The binder covers a surface of PqqD, a protein of pyrroloquinoline quinone biosynthesis, where an exposed strand edge runs beside a group of helices. A binder strand pairs with that edge, and the binder's N-terminal loop lies across the helices. Every structure and outcome here is computed, not measured.

Target: MNYIDSVYEKYSDLTALPCYRKARKDGNFLIVMNDSLEIFYLTGVAKDIVEFIASGLKVGNLYKKLQEEYEVDPTTLKSDLLSFIKEMQWKSILSLKV

Starting binder: RKKYTREDMKVYWLAELYLENGYKLIVLTEDARLGRLAWRVVRLRERGLISEREAVRRLMEIKRRSGGKVTVILRPSENQ

A model of the two together, with the target as the first chain:
């Protein structure tokens, strides 16, 4: 098992939940305001992820949905998803829970 | 299946400055420090603490000093 797979396994059973204050659509873009009133602009895969987790979704199931939706190899997707989740936690847009 | 690009996972700090002429300035950056600076300028304008002209000046200065990390776009406002 490579490094990315081992780190990913630590996250797969965690549930991703939105923690932003509000969101609005602007054309094909999603605009999200966090609890600190900071505003972010999401498009493409980022927008899809936030929409997929709207009611809560295990990271493992989020990964599976993205694999089904997008043409991407597993290692690349796992790496990018882990980075994205860390960034979204930093931006207070999503949270992880057990 | 859709095309995947890593670029599509990017999340940008956004600041929107609404102008009296029916346009808005949209400020986008991946840089947290620059994004927060732009956001604070917009907040000051929204609270009436600086003029529209001063807000525009500060946002353009942030862009100018950014080394290409900040994009500024002029668009019609949604409710125009």
């Amino acid at each position: 098992m490579n490094y990315i797979d081992s780190v990913y396994e630590k996250y797969s059973d965690l549930t991703a939940l939105p923690c932003y204050r509000k969101a609005r659509k602007d054309g094909n873009f999603l605009i999200v305001m966090n609890d600190s009133l900071e505003i972010f602009y999401l498009t493409g895969v980022a927008k899809d992820i936030v929409e997929f987790i709207a009611s809560g979704l295990k990271v493992g199931n989020l990964y599976k949905k993205l694999q089904e939706e997008y043409e991407v190899d597993p290692t690349t997707l796992k790496s990018d998803l882990l980075s994205f989740i860390k960034e979204m936690q930093w931006k207070s847009i999503l949270s992880l829970k057990v | 299946r859709k095309k995947y690009t890593r670029e599509d996972m990017k999340v940008y700090w956004l600041a929107e400055l609404y102008l009296e002429n029916g346009y808005k300035l949209i400020v986008l950056t991946e840089d947290a420090r620059l994004g927060r600076l732009a956001w604070r300028v917009v907040r000051l304008r929204e609270r009436g603490l600086i003029s529209e002209r001063e807000a525009v000046r500060r946002l353009m200065e942030i862009k100018r000093r950014s080394g290409g990390k900040v994009t500024v776009i002029l668009r019609p406002s949604e409710n125009q």

Mutations are always in the binder, and the starting sequence is the first running best.

## Design 1

In R1->K + I26->V, the arginine hydrogen-bonds to the backbone of target Q67 and Y70, while the isoleucine has no steady contact. The change is predicted to be neutral for binding and is not kept. K1 retains the Q67 bond and lies along target E68 to E71, suggesting that either long, basic side chain suits this acidic stretch.

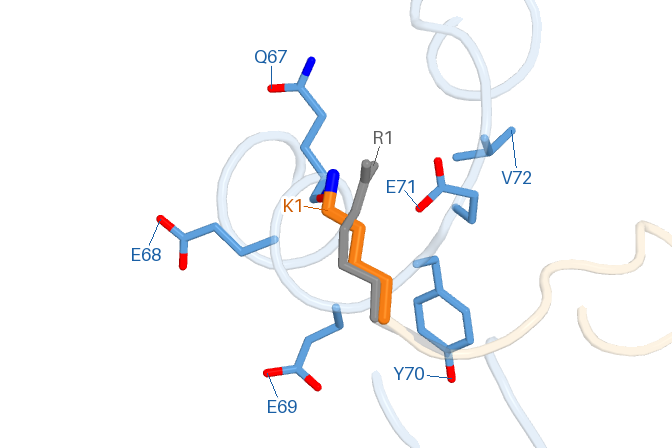
R1->K beside target Q67 to V72, with the old side chain gray, the new one orange and target residues blue. Dashes in these pictures mark polar contacts in a single prediction; the discussion ignores those that don't recur across predictions.

## Design 2

R6->Q + M9->Y + K10->E + Y12->T alters four sites. R6 forms a salt bridge with target D80, M9 nestles among target V45, I49 and F84, and K10 grazes the surface. Y12 pairs with target Y41. Relative to the running best, the predicted association is much weaker. No reliable pose emerges; one possibility is that a rigid ring fits poorly where flexible methionine sat.

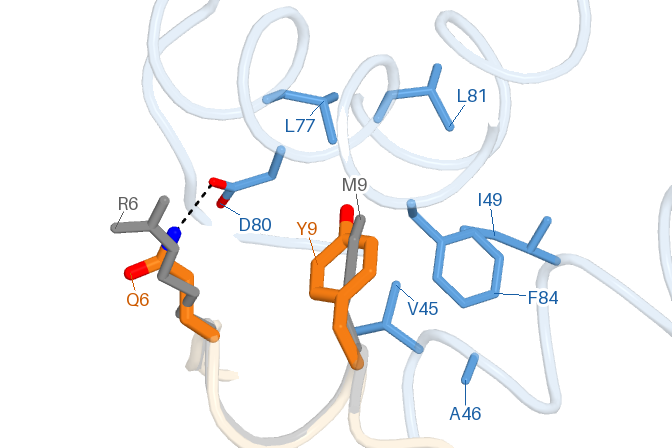
M9->Y and R6->Q near target V45, I49, D80 and F84.

## Design 3

In D8->L + M9->A + E16->K + R43->A, D8 bonds through its backbone to target V45 and A46, and M9 fills the adjacent hydrophobic patch. E16 pairs with target R24, while R43 only brushes target L37. The computed outcome for engagement is a large loss. The pose is uncertain, but alanine would leave the patch underfilled, and lysine would face a like charge.

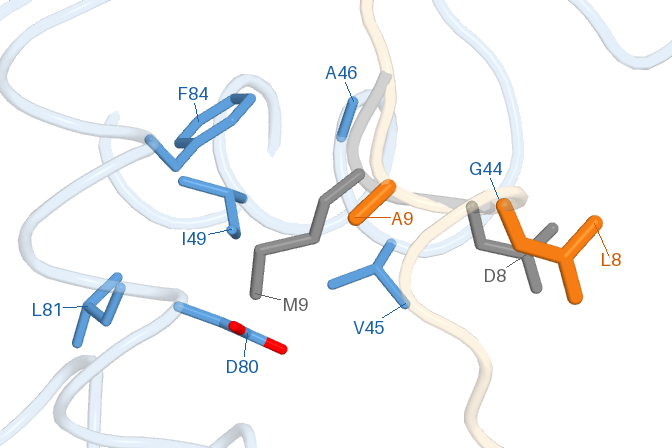
M9->A and D8->L near target V45, A46, I49 and F84.

## Design 4

V11->I + E16->D changes the valine seated among target F40, L42, F84, M88 and K91, and the glutamate paired with target R24. The change is expected to hurt binding. I11 additionally reaches target E87, but D16 loses the salt bridge and several neighboring contacts lapse. Aspartate may be too short, or isoleucine too bulky.

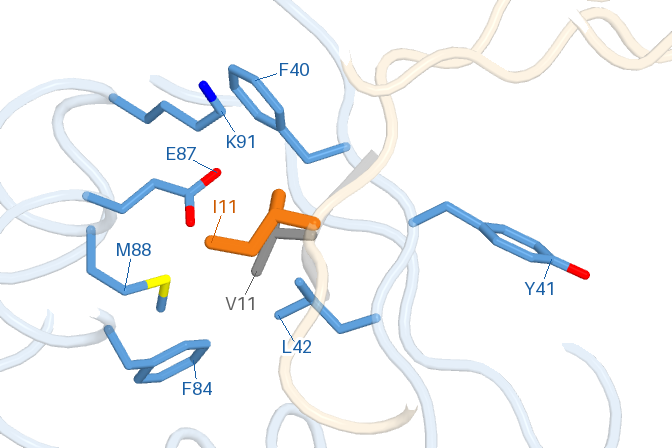
V11->I among target F40, L42, F84, E87 and M88.

## Design 5

R75->A + E78->P replaces residues that form salt bridges with target D26 and R24, respectively. The modelled association is essentially unaltered, and the running best stands. Neither new residue holds a contact. These ion pairs may contribute little net benefit, particularly as E78 also sits near the like charge of target D26.

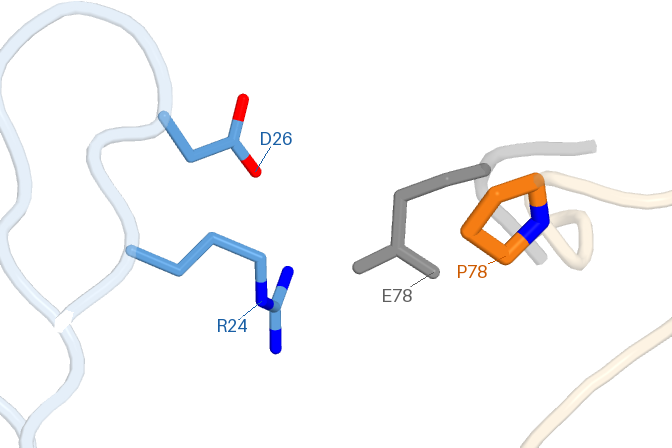
E78->P beside target R24 and D26.

## Design 6

In Y4->V + R6->Y, the original tyrosine rests on target V45, Y70 and V72 and hydrogen-bonds to target D80, the partner of R6. The predicted outcome is a large loss, with no dependable pose. Both polar links to D80 are removed, and valine probably cannot span the surface that the ring covered.

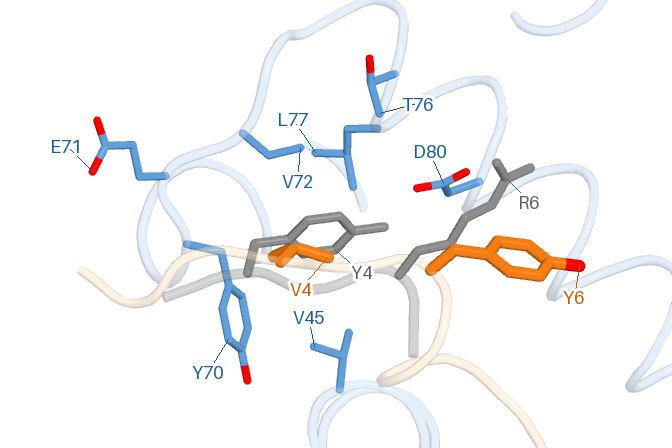
Y4->V and R6->Y near target V45, Y70, V72 and D80.

## Design 7

Y4->E + W39->N replaces the same tyrosine and a tryptophan that touches target L37 and bonds to its backbone. The change is predicted to hurt binding severely. The binder again finds no convincing placement, plausibly because glutamate brings negative charge to a greasy site beside target D80.

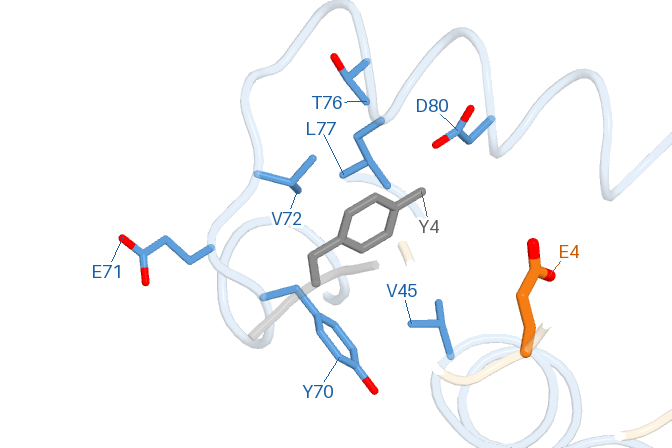
Y4->E, laid onto the earlier design's pose, near target V45, Y70 and D80.

## Design 8

R6->M + M9->Q alters the arginine paired with target D80 and the methionine against target V45, I49 and F84. Relative to the running best, the computed association is far weaker. No pose is trustworthy. Glutamine is close to methionine in size, so its polarity may be at fault, although the salt bridge is removed too.

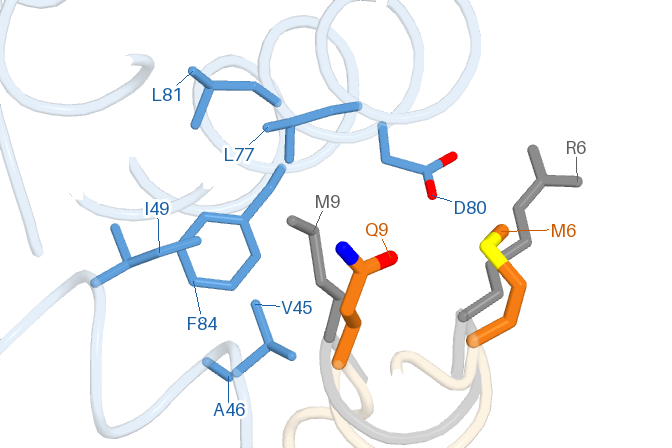
M9->Q and R6->M near target V45, I49, D80 and F84.

## Design 9

In W13->Y + I73->R, the tryptophan lies against target E38, F40 and K91, and the isoleucine has no lasting contact. The predicted outcome is an improvement, and this becomes the running best. Y13 keeps F40 and K91, while R73 makes no steady contact. The smaller ring may fit more comfortably, but the contacts do not explain the gain.

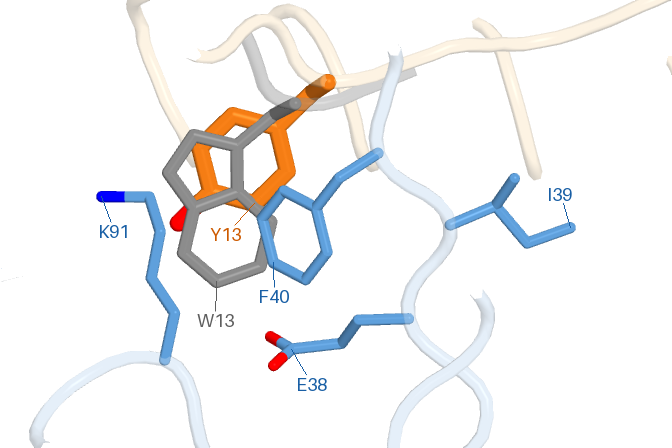
W13->Y beside target E38, F40 and K91.

## Design 10

K2->R + R75->F changes a lysine that pairs with target E69 and bonds to the backbone of E69 and E71, and an arginine touching target D26 and F29. The change is modelled to hurt binding. R2 adds links to target D48 and Y70, while F75 loses contact. Since R75 seemed dispensable in design 5, the contacts offer no clear cause.

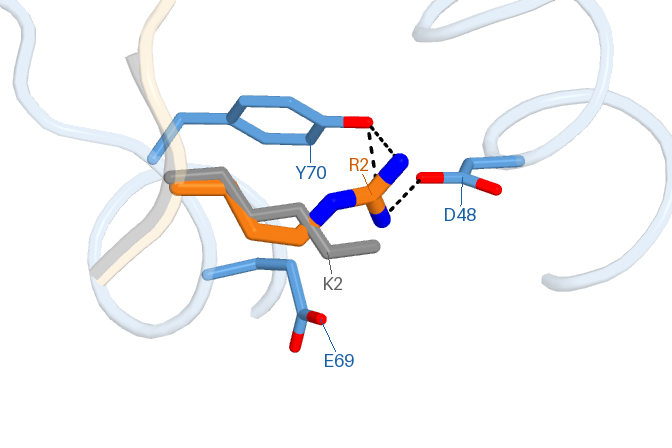
K2->R beside target D48, E69 and Y70.

## Design 11

K2->R + K3->S + R6->Q + R75->E replaces basic residues that meet target E69, Y70 (faintly), D80 and D26, respectively. The predicted association weakens relative to the running best. R2 again reaches target D48, but the bridges to D80 and D26 vanish, as do the backbone bonds of binder D8. Shedding positive charge probably suits these acidic surroundings poorly. A pose survives without R6, hinting that positions 4 and 9 mattered more in the earlier collapses.

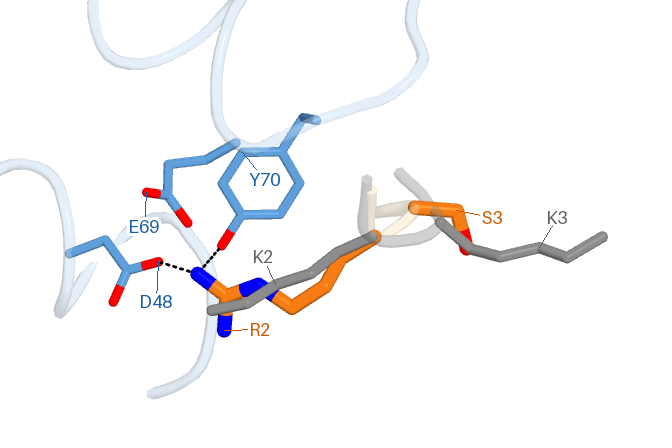
K2->R and K3->S near target D48, E69 and Y70.

## Design 12

In D8->F + E16->V, the aspartate bonds through its backbone to target V45 and A46, and the glutamate pairs with target R24. The expected outcome is a large loss. F8 preserves the backbone bonds, but V16 makes no steady contact, and binder K24 and R75 both let go of target D26. Disruption of this charged cluster may contribute, as may an exposed phenyl ring.

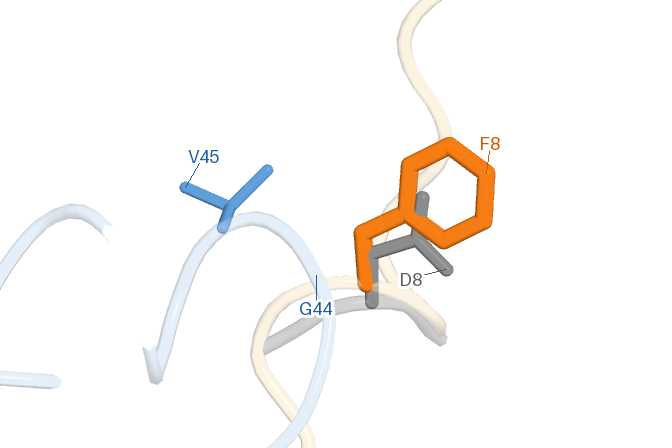
D8->F beside target G44 and V45.

## Design 13

R1->K + L14->A revisits the arginine along target E69 to E71 and shortens a leucine touching target I31, I39 and Y41. The change is predicted to help binding, and both mutations are carried forward. A14 gives up I31 but keeps its backbone bond to I39, and binder K10 gains one to target T43. As K1 appeared in a neutral design earlier, the likelier explanation is that alanine lets the strands settle together.

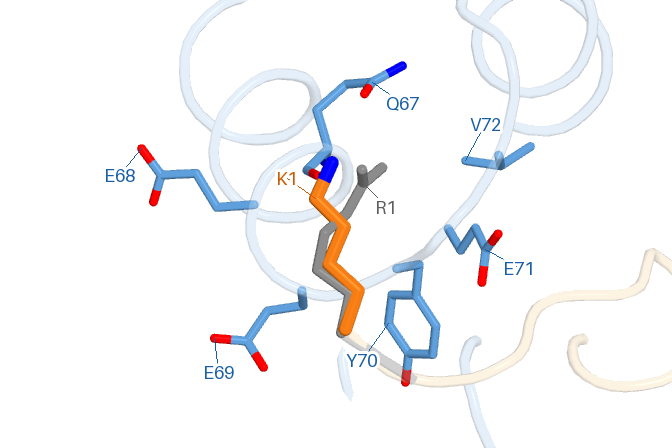
R1->K beside target Q67 and E69 to E71.

## Design 14

K1->R + A14->G changes the lysine bonded to target Q67 and the alanine resting on target I39 and Y41. Relative to the running best, the modelled association weakens. R1 regains its bond to target Y70, but G14 keeps only its backbone pairing, and the bond to target T43 disappears. Glycine offers no side chain to pack and probably loosens the strand.

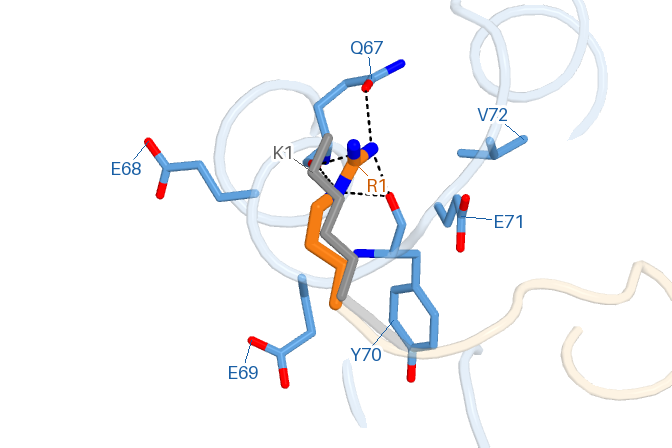
K1->R beside target Q67, Y70 and E71.

## Design 15

In Y12->W + Y13->E, the first tyrosine touches target F29 and Y41, and the second lies on target F40 and hydrogen-bonds to K91. The computed outcome is a loss. W12 no longer meets F29, while E13 still touches F40 and forms a salt bridge with K91. That ion pair may be a poor exchange for aromatic packing.

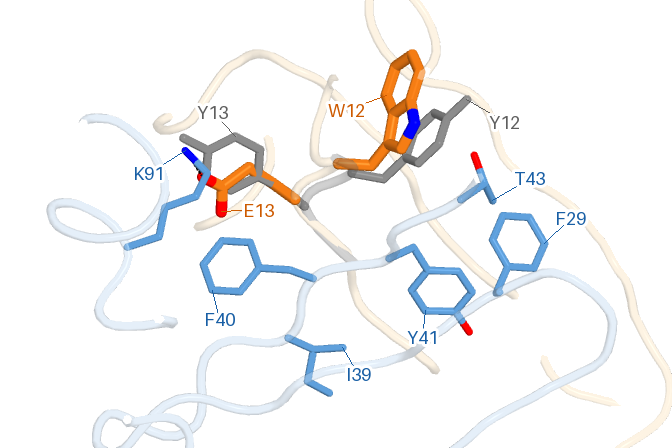
Y12->W and Y13->E near target F29, F40, Y41 and K91.

## Design 16

R6->Y + A14->F replaces the arginine paired with target D80 and the alanine on target I39 and Y41. The change is predicted to hurt binding. Y6 touches D80 without a salt bridge. F14 adds target I31 and F40, yet contacts with target T43, M88 and F29 fade elsewhere. The ring may shift the strand, though the lost charge could also account for the result.

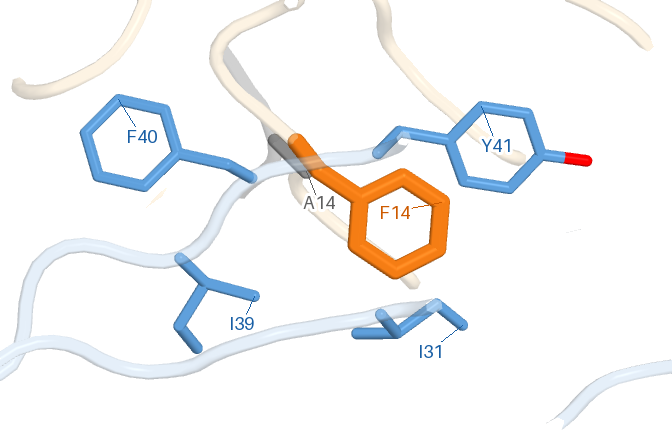
A14->F among target I31, I39, F40 and Y41.

## Design 17

In T5->S + I26->V + W39->R + K63->A, I26 touches target Y41 and W39 lies against target E38 and F40; the other two make no steady contact. The predicted association strengthens, and all four mutations are kept. V26 still meets Y41, and R39 forms a salt bridge with E38. That pairing is a plausible source of the gain, though no variant isolates it.

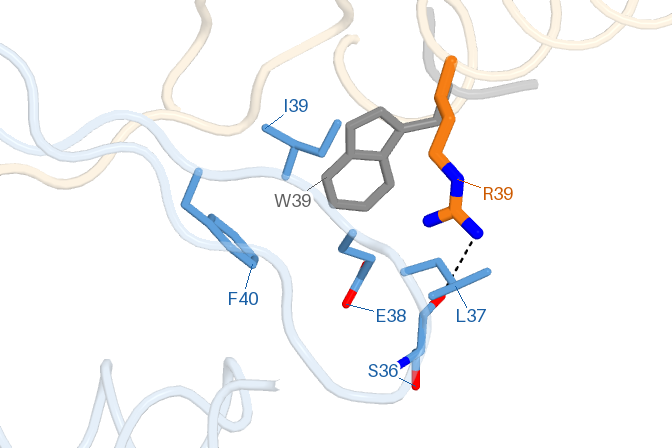
W39->R beside target L37, E38 and F40.

## What the target wants

Design 17 is the best overall and is predicted to bind far better than the start. It combines R1->K + T5->S + W13->Y + L14->A + I26->V + W39->R + K63->A + I73->R.

Final binder: KKKYSREDMKVYYAAELYLENGYKLVVLTEDARLGRLARRVVRLRERGLISEREAVRRLMEIARRSGGKVTVRLRPSENQ

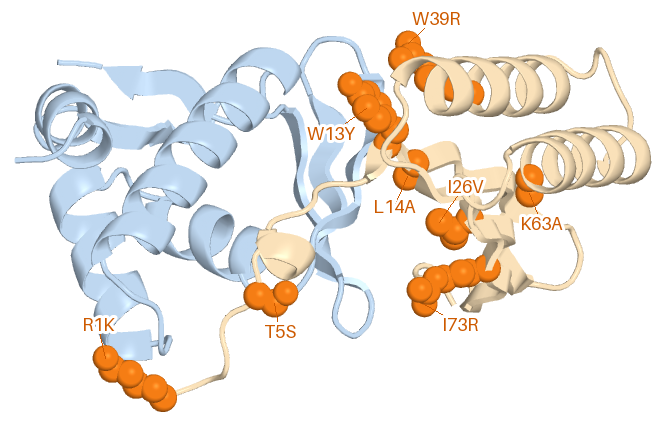
The final complex, with the target pale blue, the binder pale orange and side chains that differ from the start as orange spheres.

Because mutations came in groups, preferences at single positions remain inferences. Across the target's helices, the predictions favor binder Y4 and M9 as hydrophobic anchors; every design replacing either loses its reliable pose. They also favor V11 against target F40 and F84, lysines at binder positions 1 and 2 along the target's acidic stretch, and R6 opposite target D80.

Along the strand edge, the predictions favor backbone pairing with target I39 and Y41, tyrosines at binder positions 12 and 13, and a small side chain at 14, with alanine preferred to glycine or phenylalanine. At the margins, they favor binder E16 facing target R24 and binder R39 facing target E38.

The changes to avoid are shrinking or charging the anchors, putting a polar group or ring at binder position 9, replacing D8 or E16, and adding bulk merely to touch more of the target.